# An antibody Fv against a carboxymuconolactone decarboxylase family protein

A helical surface that mixes aromatic rings with acids, lysines and amides poses a chemical problem: a binder must cover the nonpolar parts without stripping water from polar groups that it cannot pair. The site studied here was such a surface, on a carboxymuconolactone decarboxylase family protein from the Terrabacteria group. All structures and binding effects below were predicted by computation, and none was measured.

Target sequence: MTDKTRSIVTISSLISGGNLEQLDHHLQFAKQNGVTKEEVADIITHLAFYVGWPKAWSAFNKAKDIWK

Starting Fv: VH: QVQLVQSGAEVKKPGSSVKVSCKASGYSLRSNLINWVRQAPGQGLEWMGRISPYFGGTDYNGKFKGRVTITADKSTSTAYMELSSLRSEDTAVYYCARLITFGPTIDYWGQGTLVTVSS VL: DIVMTQTPLSLPVTPGEPASISCRSSKSLLDSNGFYILYWYLQKPGQSPQLLIYQVPNRASGVPDRFSGSGSGTDFTLKISRVEAEDVGVYYCAQWADNPITFGGGTKVEIK

Folding the sequences together gives this model.
């Protein structure tokens, strides 16, 4: 499992659990590991239909600050 | 510039179905969503559902879930809302609207499509 | 469903005077990041809704600074510091802090 793929799994788990404090750190780490703005938008959009929109909206707001 | 262009007005009989189209241009469909909202004459706004056109995921207001089907064709950048078993209470202007994901906001609305249901 | 209650239903105004519209939600609209997931729209006569305020208090691009949104928790206000003739129409608050998206019943602003 690549570092990028592991980051995607980690942020997906944190979004689902609503762990916002850890999410900020791991979104930054995912960006460093090569997750693009388009990819993180895809990931969160896909998750929204499963984890619920409140958690997805929070994730989008956090990602906006990181992938300016 | 962003455009959401909807199909023309329709007159339908009770018990039939209507399918309204919404062609999007001037932005990427990939992570943005299309919402459907209706407004009965002289009434307020009522959210019906949304679709991710690129991924195909849908989410419905439970009020309409049994009668509304929202689809998209990403090759033509067009979203569709189909409402079945029409009643006179379904007479309304139907809007599509873009929801942008970063700082999530419904920021642009189509021109609206009047659907009149009468015997 | 989160219920959105707007007051007043009708608001006749004289041009140049201030106007204030209230929106109350049945549940807090605060997200876990500290943003309020509350929006204001204007629907001018014969037109589609247009965005004024997103994630209160942020003004949308191109919206004049005479429009301001404020509030917290469940209690929100849209203010127009000096109403102009072009400001007539129906104002709606909206939320999507939770599904389904719900709108206030609208406030009709008209020149008397």
């Amino acid at each position: 499992m690549t570092d990028k793929t592991r980051s995607i799994v980690t942020i997906s788990s944190l979004i689902s659990g609503g762990n916002l404090e850890q999410l900020d750190h791991h979104l930054q780490f995912a960006k460093q590991n090569g997750v693009t703005k388009e990819e993180v938008a895809d990931i969160i959009t896909h998750l929204a239909f499963y984890v619920g929109w409140p958690k997805a909206w929070s994730a989008f707001n956090k990602a906006k600050d990181i992938w300016k | 510039q962003v455009q959401l262009v909807q199909s023309g007005a329709e007159v339908k009989k009770p018990g039939s179905s209507v399918k309204v189209s919404c062609k999007a241009s001037g932005y990427s469909l990939r992570s943005n969503l299309i919402n459907w909202v209706r407004q009965a004459p002289g009434q307020g706004l009522e959210w019906m559902g949304r679709i991710s056109p690129y991924f195909g995921g849908t989410d419905y207001n439970g009020k309409f879930k049994g009668r509304v089907t929202i689809t998209a064709d990403k090759s033509t950048s067009t979203a569709y809302m189909e409402l079945s078993s029409l009643r006179s209470e379904d007479t309304a202007v139907y809007y599509c609207a873009r929801l942008i994901t970063f700082g999530p906001t419904i920021d642009y609305w189509g021109q609206g499509t009047l659907v009149t249901v009468s015997s | 469903d989160i219920v959105m209650t707007q007051t007043p239903l009708s608001l006749p105004v004289t041009p140049g005077e201030p106007a204030s519209i209230s929106c109350r939600s049945s549940k807090s609209l605060l997200d876990s990041n500290g943003f309020y997931i509350l929006y204001w729209y204007l629907q001018k006569p014969g037109q589609s809704p247009q965005l004024l305020i997103y994630q209160v208090p942020n003004r949308a691009s191109g919206v004049p600074d005479r429009f301001s949104g404020s509030g917290s928790g469940t209690d929100f206000t849209l203010k127009i510091s000096r109403v102009e003739a072009e400001d007539v129409g129906v104002y709606y608050c909206a939320q999507w802090a939770d599904n389904p998206i719900t709108f206030g019943g609208g406030t009709k602003v008209e020149i008397k």

Numbering runs sequentially along each chain. Binder residues are marked VH or VL, and residues without a chain label belong to the target. Each mutant was built on the best design so far and compared with it.

## CDR-H3 and CDR-L3

VH G103R replaced a glycine that only grazed target N61 and K64. For this mutant, predicted binding was lower, and the starting design was retained. The arginine's backbone hydrogen-bonded to K64, as did VL Q55, but these bonds evidently did not compensate. The loop may have depended on glycine's small size or backbone freedom.

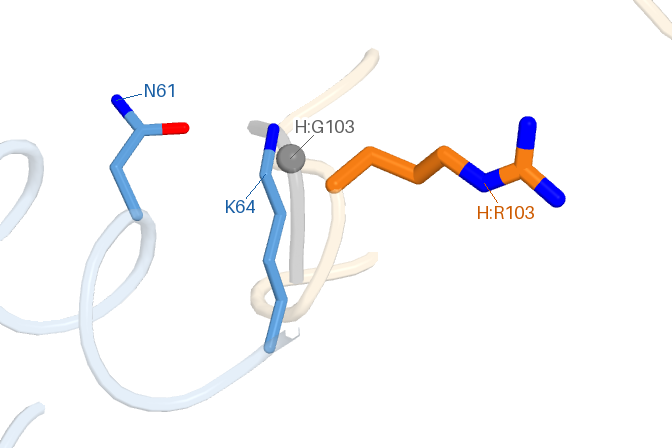
VH G103R near target N61 and K64, with the old side chain in gray, the new one in orange and target residues in blue. These views use one predicted model apiece and draw its polar contacts as dashes; the text counts only contacts that most of the models share.

VH T101V + VL A97Y changed a threonine resting on target F60 and an alanine at the fringe of P54. With both included, the binder was expected to outbind the starting design, and it became the best design so far. The valine touched W57 as well as F60, while the tyrosine and neighboring VL D98 lay against P54. Trading a hydroxyl for a methyl and adding a ring both plausibly suited these nonpolar partners, but neither mutation was tried alone, so the credit could not be divided.

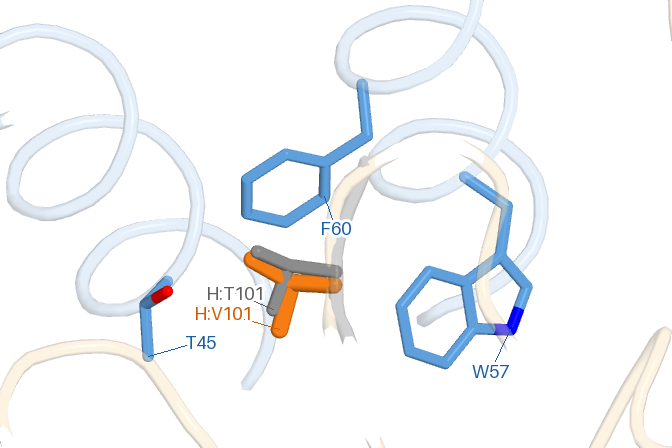
VH T101V with target T45, W57 and F60.

VH F102I altered a ring nestled among target K37, V40, A41, F60, A63 and K64. Modelled binding deteriorated, and the phenylalanine stayed. Isoleucine reached only A41, F60 and K64, and VH V101 lost W57. Being hydrophobic was apparently not enough, since the smaller, branched chain left part of the pocket unfilled.

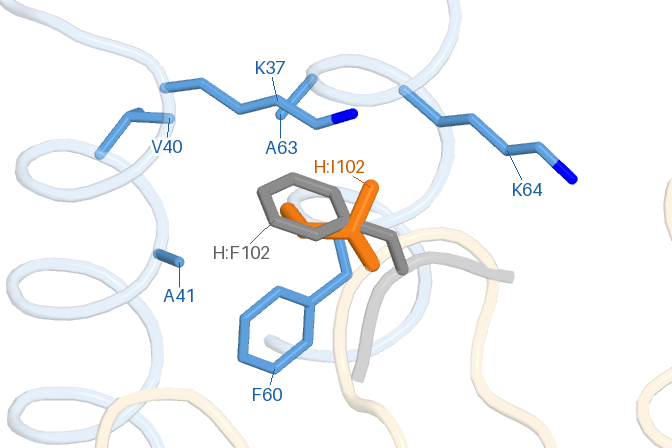
VH F102I with target K37, V40, A41, F60, A63 and K64.

## CDR-H2 beside target F49

VH T58F enlarged a residue that hardly met target F49. Predicted binding was lower, and the mutation was dropped. The new ring came no more into contact with F49 than threonine had. Elsewhere, VH R30 and VH R50 gained packing on E38 and F49 respectively, while VH V101 lost W57 and VH F102 lost V40. The bulk may have shifted the fit, although the contacts gave no clear cause.

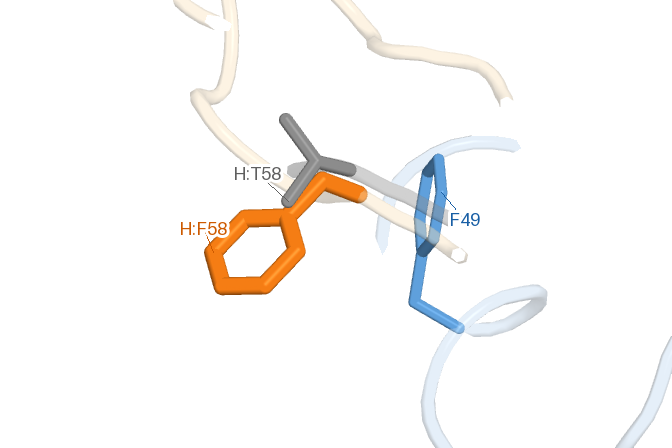
VH T58F beside target F49.

VH S52D put an acid in place of a serine lying against target F49. With it, the binder was expected to track the best design so far closely, so the serine was kept. Aspartate touched T45 as well as F49, and VH R30 gained packing on E38. Any benefit may have been offset by partly burying a charge with no salt bridge to the target.

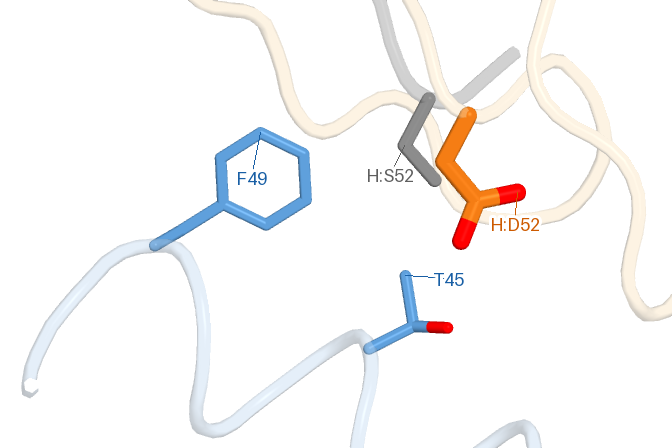
VH S52D with target T45 and F49.

VH T58V returned to the threonine at the margin of target F49. Computed binding remained comparable, and the mutation was not adopted. Valine also just brushed F49, and VH R30 again packed on E38. Taken with the phenylalanine result, this suggested that the position could spare its hydroxyl but preferred a side chain of about threonine's size.

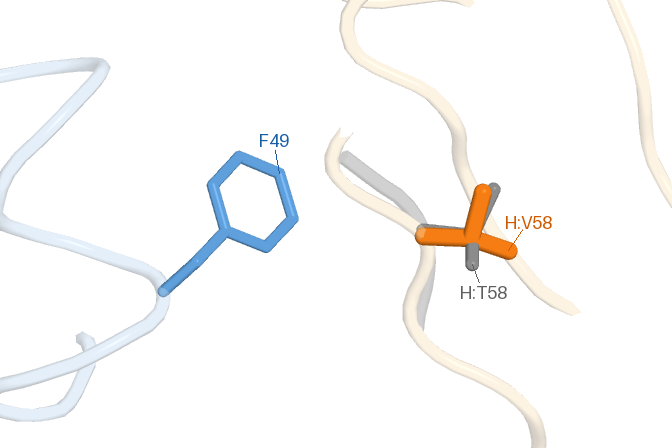
VH T58V beside target F49.

## The tip of CDR-H3

VH G103Y placed a ring where glycine skimmed target N61 and K64. Predicted binding was lower, so glycine remained. The tyrosine found no lasting partner on the target, and VH V101 lost W57. Arginine and tyrosine differ greatly in chemistry, so their shared result pointed to bulk or backbone shape as the likely problem.

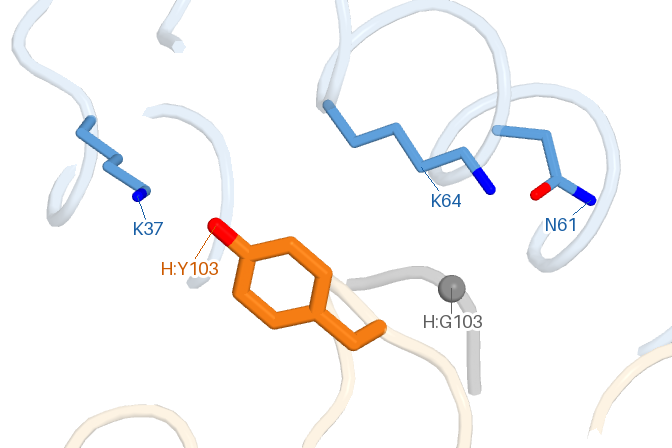
VH G103Y with target K37, N61 and K64.

VH F102V shortened the side chain held among target K37, V40, A41, F60, A63 and K64. This mutant was expected to underperform the best design so far by a wide margin and was discarded. Valine touched only K64, and both VH V101 and VL W96 lost their packing on W57. The penalty grew from isoleucine to valine, suggesting that filling this pocket also held neighboring residues against the target.

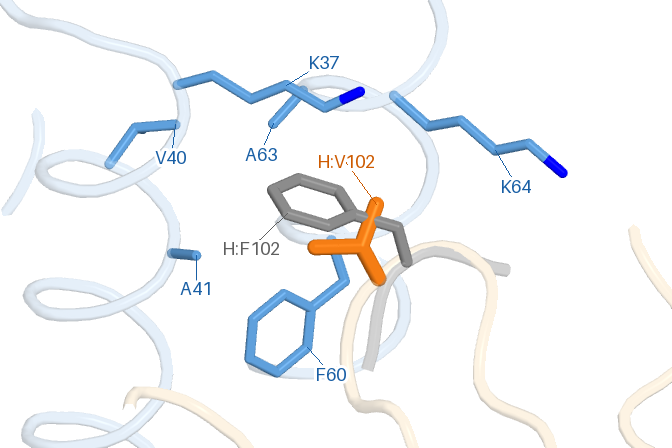
VH F102V with target K37, V40, A41, F60, A63 and K64.

## CDR-L1

VL N33L replaced an asparagine that hydrogen-bonded to the backbone of target S58 and both bonded to and lay against K62. Modelled binding deteriorated, and the asparagine was retained. Leucine packed against L20, S58 and K62, and VH R30 gained packing on E38, but the asparagine's hydrogen bonds vanished and VH V101 lost W57. Covering a backbone polar group without pairing it probably cost more than the packing returned.

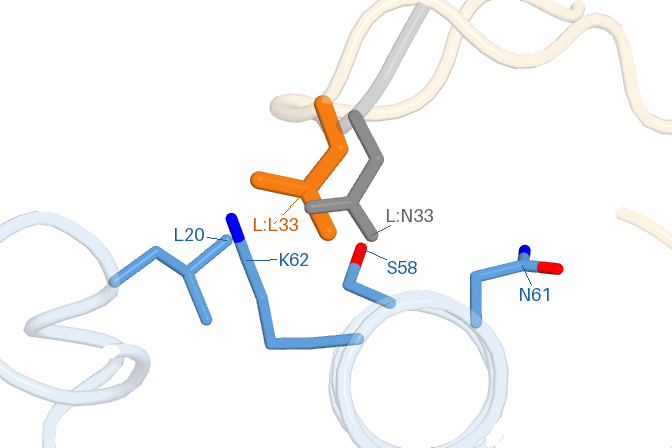
VL N33L with target L20, S58, N61 and K62.

VL D31L replaced an aspartate that hydrogen-bonded to target N61. For this mutant, predicted binding was higher, and it became the best design so far. Leucine settled against P54 and W57. VL S32 lost its hydrogen bond to S58, but VL N33 gained one there and also reached L20. Unlike VL N33, this position had proline and tryptophan rings within reach, and covering them probably outweighed the lost bond.

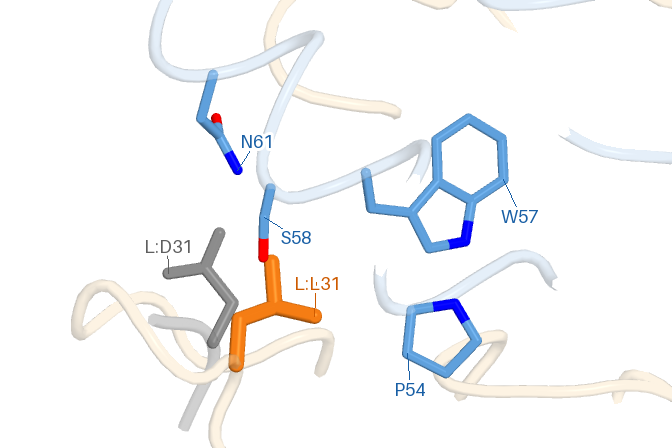
VL D31L with target P54, W57, S58 and N61.

## CDR-H2 along target D42 to F49

VH F55L changed a ring that, at this stage, leaned only on target D42. With leucine included, the binder was expected to outbind the best design so far, and the mutation was carried forward. Leucine contacted D42, T45 and H46, and VH Y54 came to rest on D42. A smaller, branched chain seemed to follow this stretch of helix better than a flat ring did.

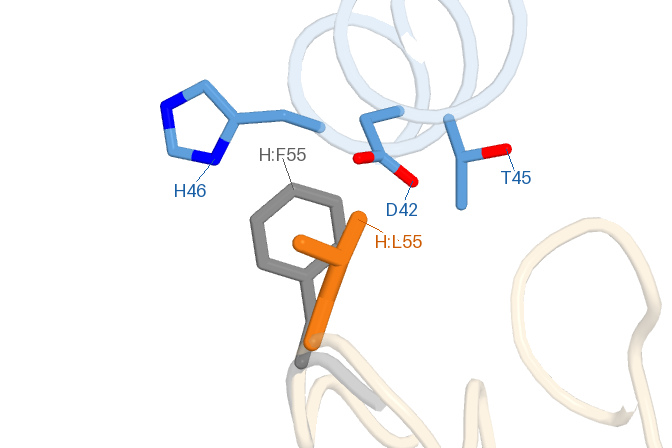
VH F55L with target D42, T45 and H46.

VH G57L added a side chain where glycine scarcely reached target F49. Computed binding remained comparable, so the glycine stayed. Leucine packed on F49, and VL I37 picked up W57. The extra contacts brought no clear gain, perhaps because giving up glycine carried a conformational cost.

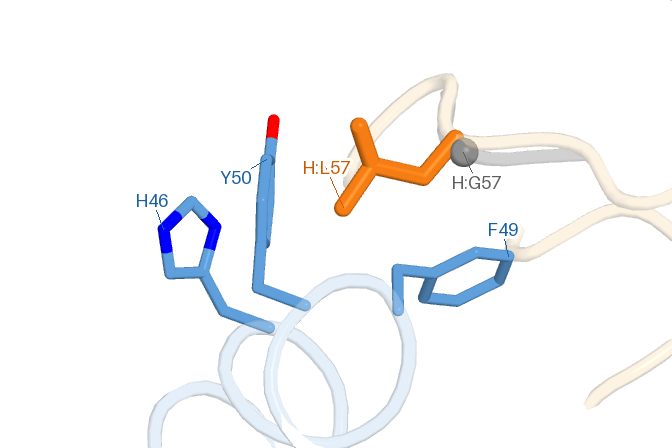
VH G57L with target H46, F49 and Y50.

## CDR-H3 from target W57 to K64

VH I100R changed an isoleucine with no persistent target contact. Predicted binding was steady, and the mutation was left out. Arginine lay near the likewise positive K64, but its flexible chain may have stayed wet enough for water to screen the repulsion.

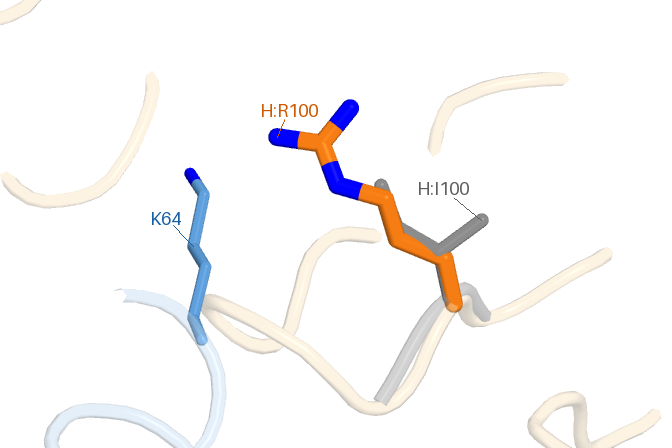
VH I100R near target K64.

VH P104L replaced a proline sitting against target W57. This mutant was expected to underperform the best design so far, so proline was kept. Leucine held W57 and added N61, but VL Q55 lost its hydrogen bond to N61, and VL N33 lost its packing on L20 and S58. The larger side chain may have crowded the nearby VL contacts, and the loop may also have missed proline's rigidity.

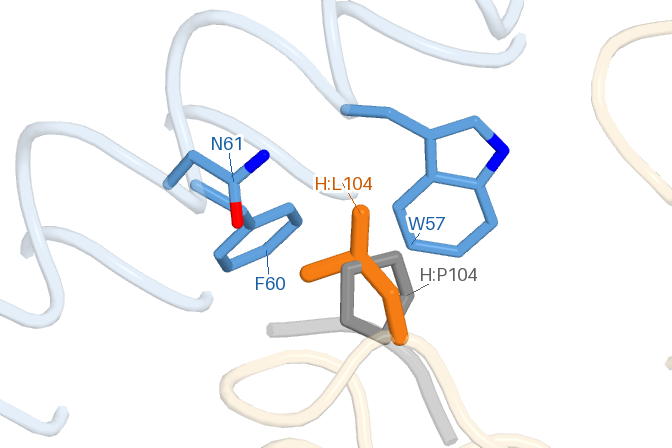
VH P104L with target W57, F60 and N61.

VH F102K introduced a charge where the ring lay among target K37, V40, A41, F60, A63 and K64. Modelled binding deteriorated sharply, and the mutant was set aside. Lysine lost the pocket contacts and sat near the positive K37. VL N33 lost its packing on L20 and S58 and its bond to the S58 backbone, though it reached N61 and VH R50 reached F49. An unfilled pocket, compounded by repulsion, was the likely cause.

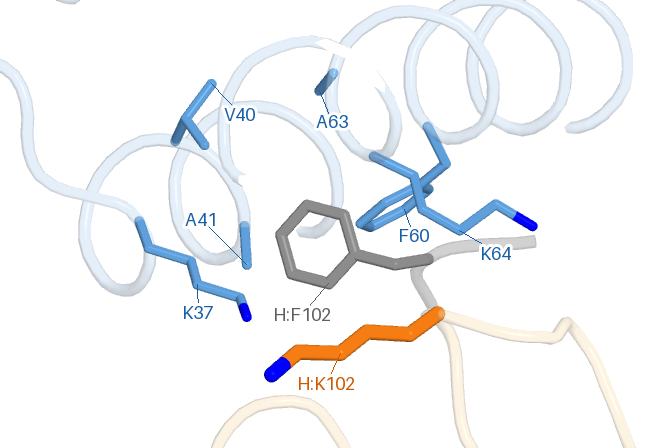
VH F102K with target K37, V40, A41, F60, A63 and K64.

## The acidic patch at target E38 and D42

VH Y54K replaced a tyrosine resting on target D42. Predicted binding was steady, and the tyrosine was retained. Lysine kept that packing and formed salt bridges with E38 and D42, but VH R30 lost its own bridge to D42. The two cations appeared to compete for an acid that was already paired.

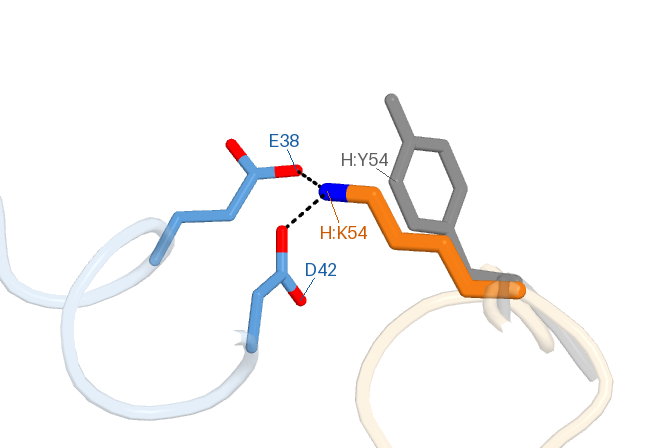
VH Y54K with target E38 and D42.

## What the target asks of a binder

The best design overall carried VH F55L + VH T101V + VL D31L + VL A97Y. It was predicted to bind far better than the starting Fv, and its interface was modelled with confidence.

Final design: VH: QVQLVQSGAEVKKPGSSVKVSCKASGYSLRSNLINWVRQAPGQGLEWMGRISPYLGGTDYNGKFKGRVTITADKSTSTAYMELSSLRSEDTAVYYCARLIVFGPTIDYWGQGTLVTVSS VL: DIVMTQTPLSLPVTPGEPASISCRSSKSLLLSNGFYILYWYLQKPGQSPQLLIYQVPNRASGVPDRFSGSGSGTDFTLKISRVEAEDVGVYYCAQWYDNPITFGGGTKVEIK

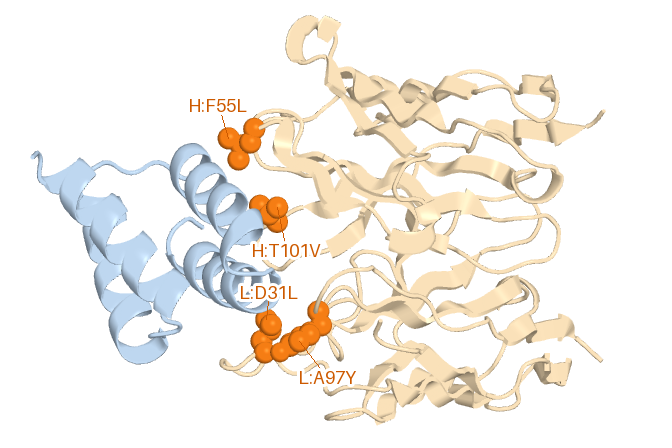
The whole final complex, with the target in pale blue, the binder in pale orange and side chains that differ from the start as orange spheres.

The predictions favored a large aromatic anchor, VH F102, in the pocket around target V40, A41, F60 and A63. They also favored nonpolar cover for P54, W57 and F60, supplied by VL L31 and the jointly introduced VH V101 and VL Y97, alongside VH L99 and VL W96. Against D42, T45 and H46, leucine at VH 55 was preferred to phenylalanine.

Polar groups were favored where they had specific partners, most clearly VL N33 at the S58 backbone. The final model also paired VL Q55 with N61, VH D59 with W53, and VH R30 with E38 and D42, although those binder positions were never varied.

The predictions argued against a smaller or positive residue at VH 102, bulk at VH 58, large replacements for VH G103 or VH P104, and leucine at VL 33. Extra packing on F49 and a second cation at the acidic patch brought no clear predicted benefit.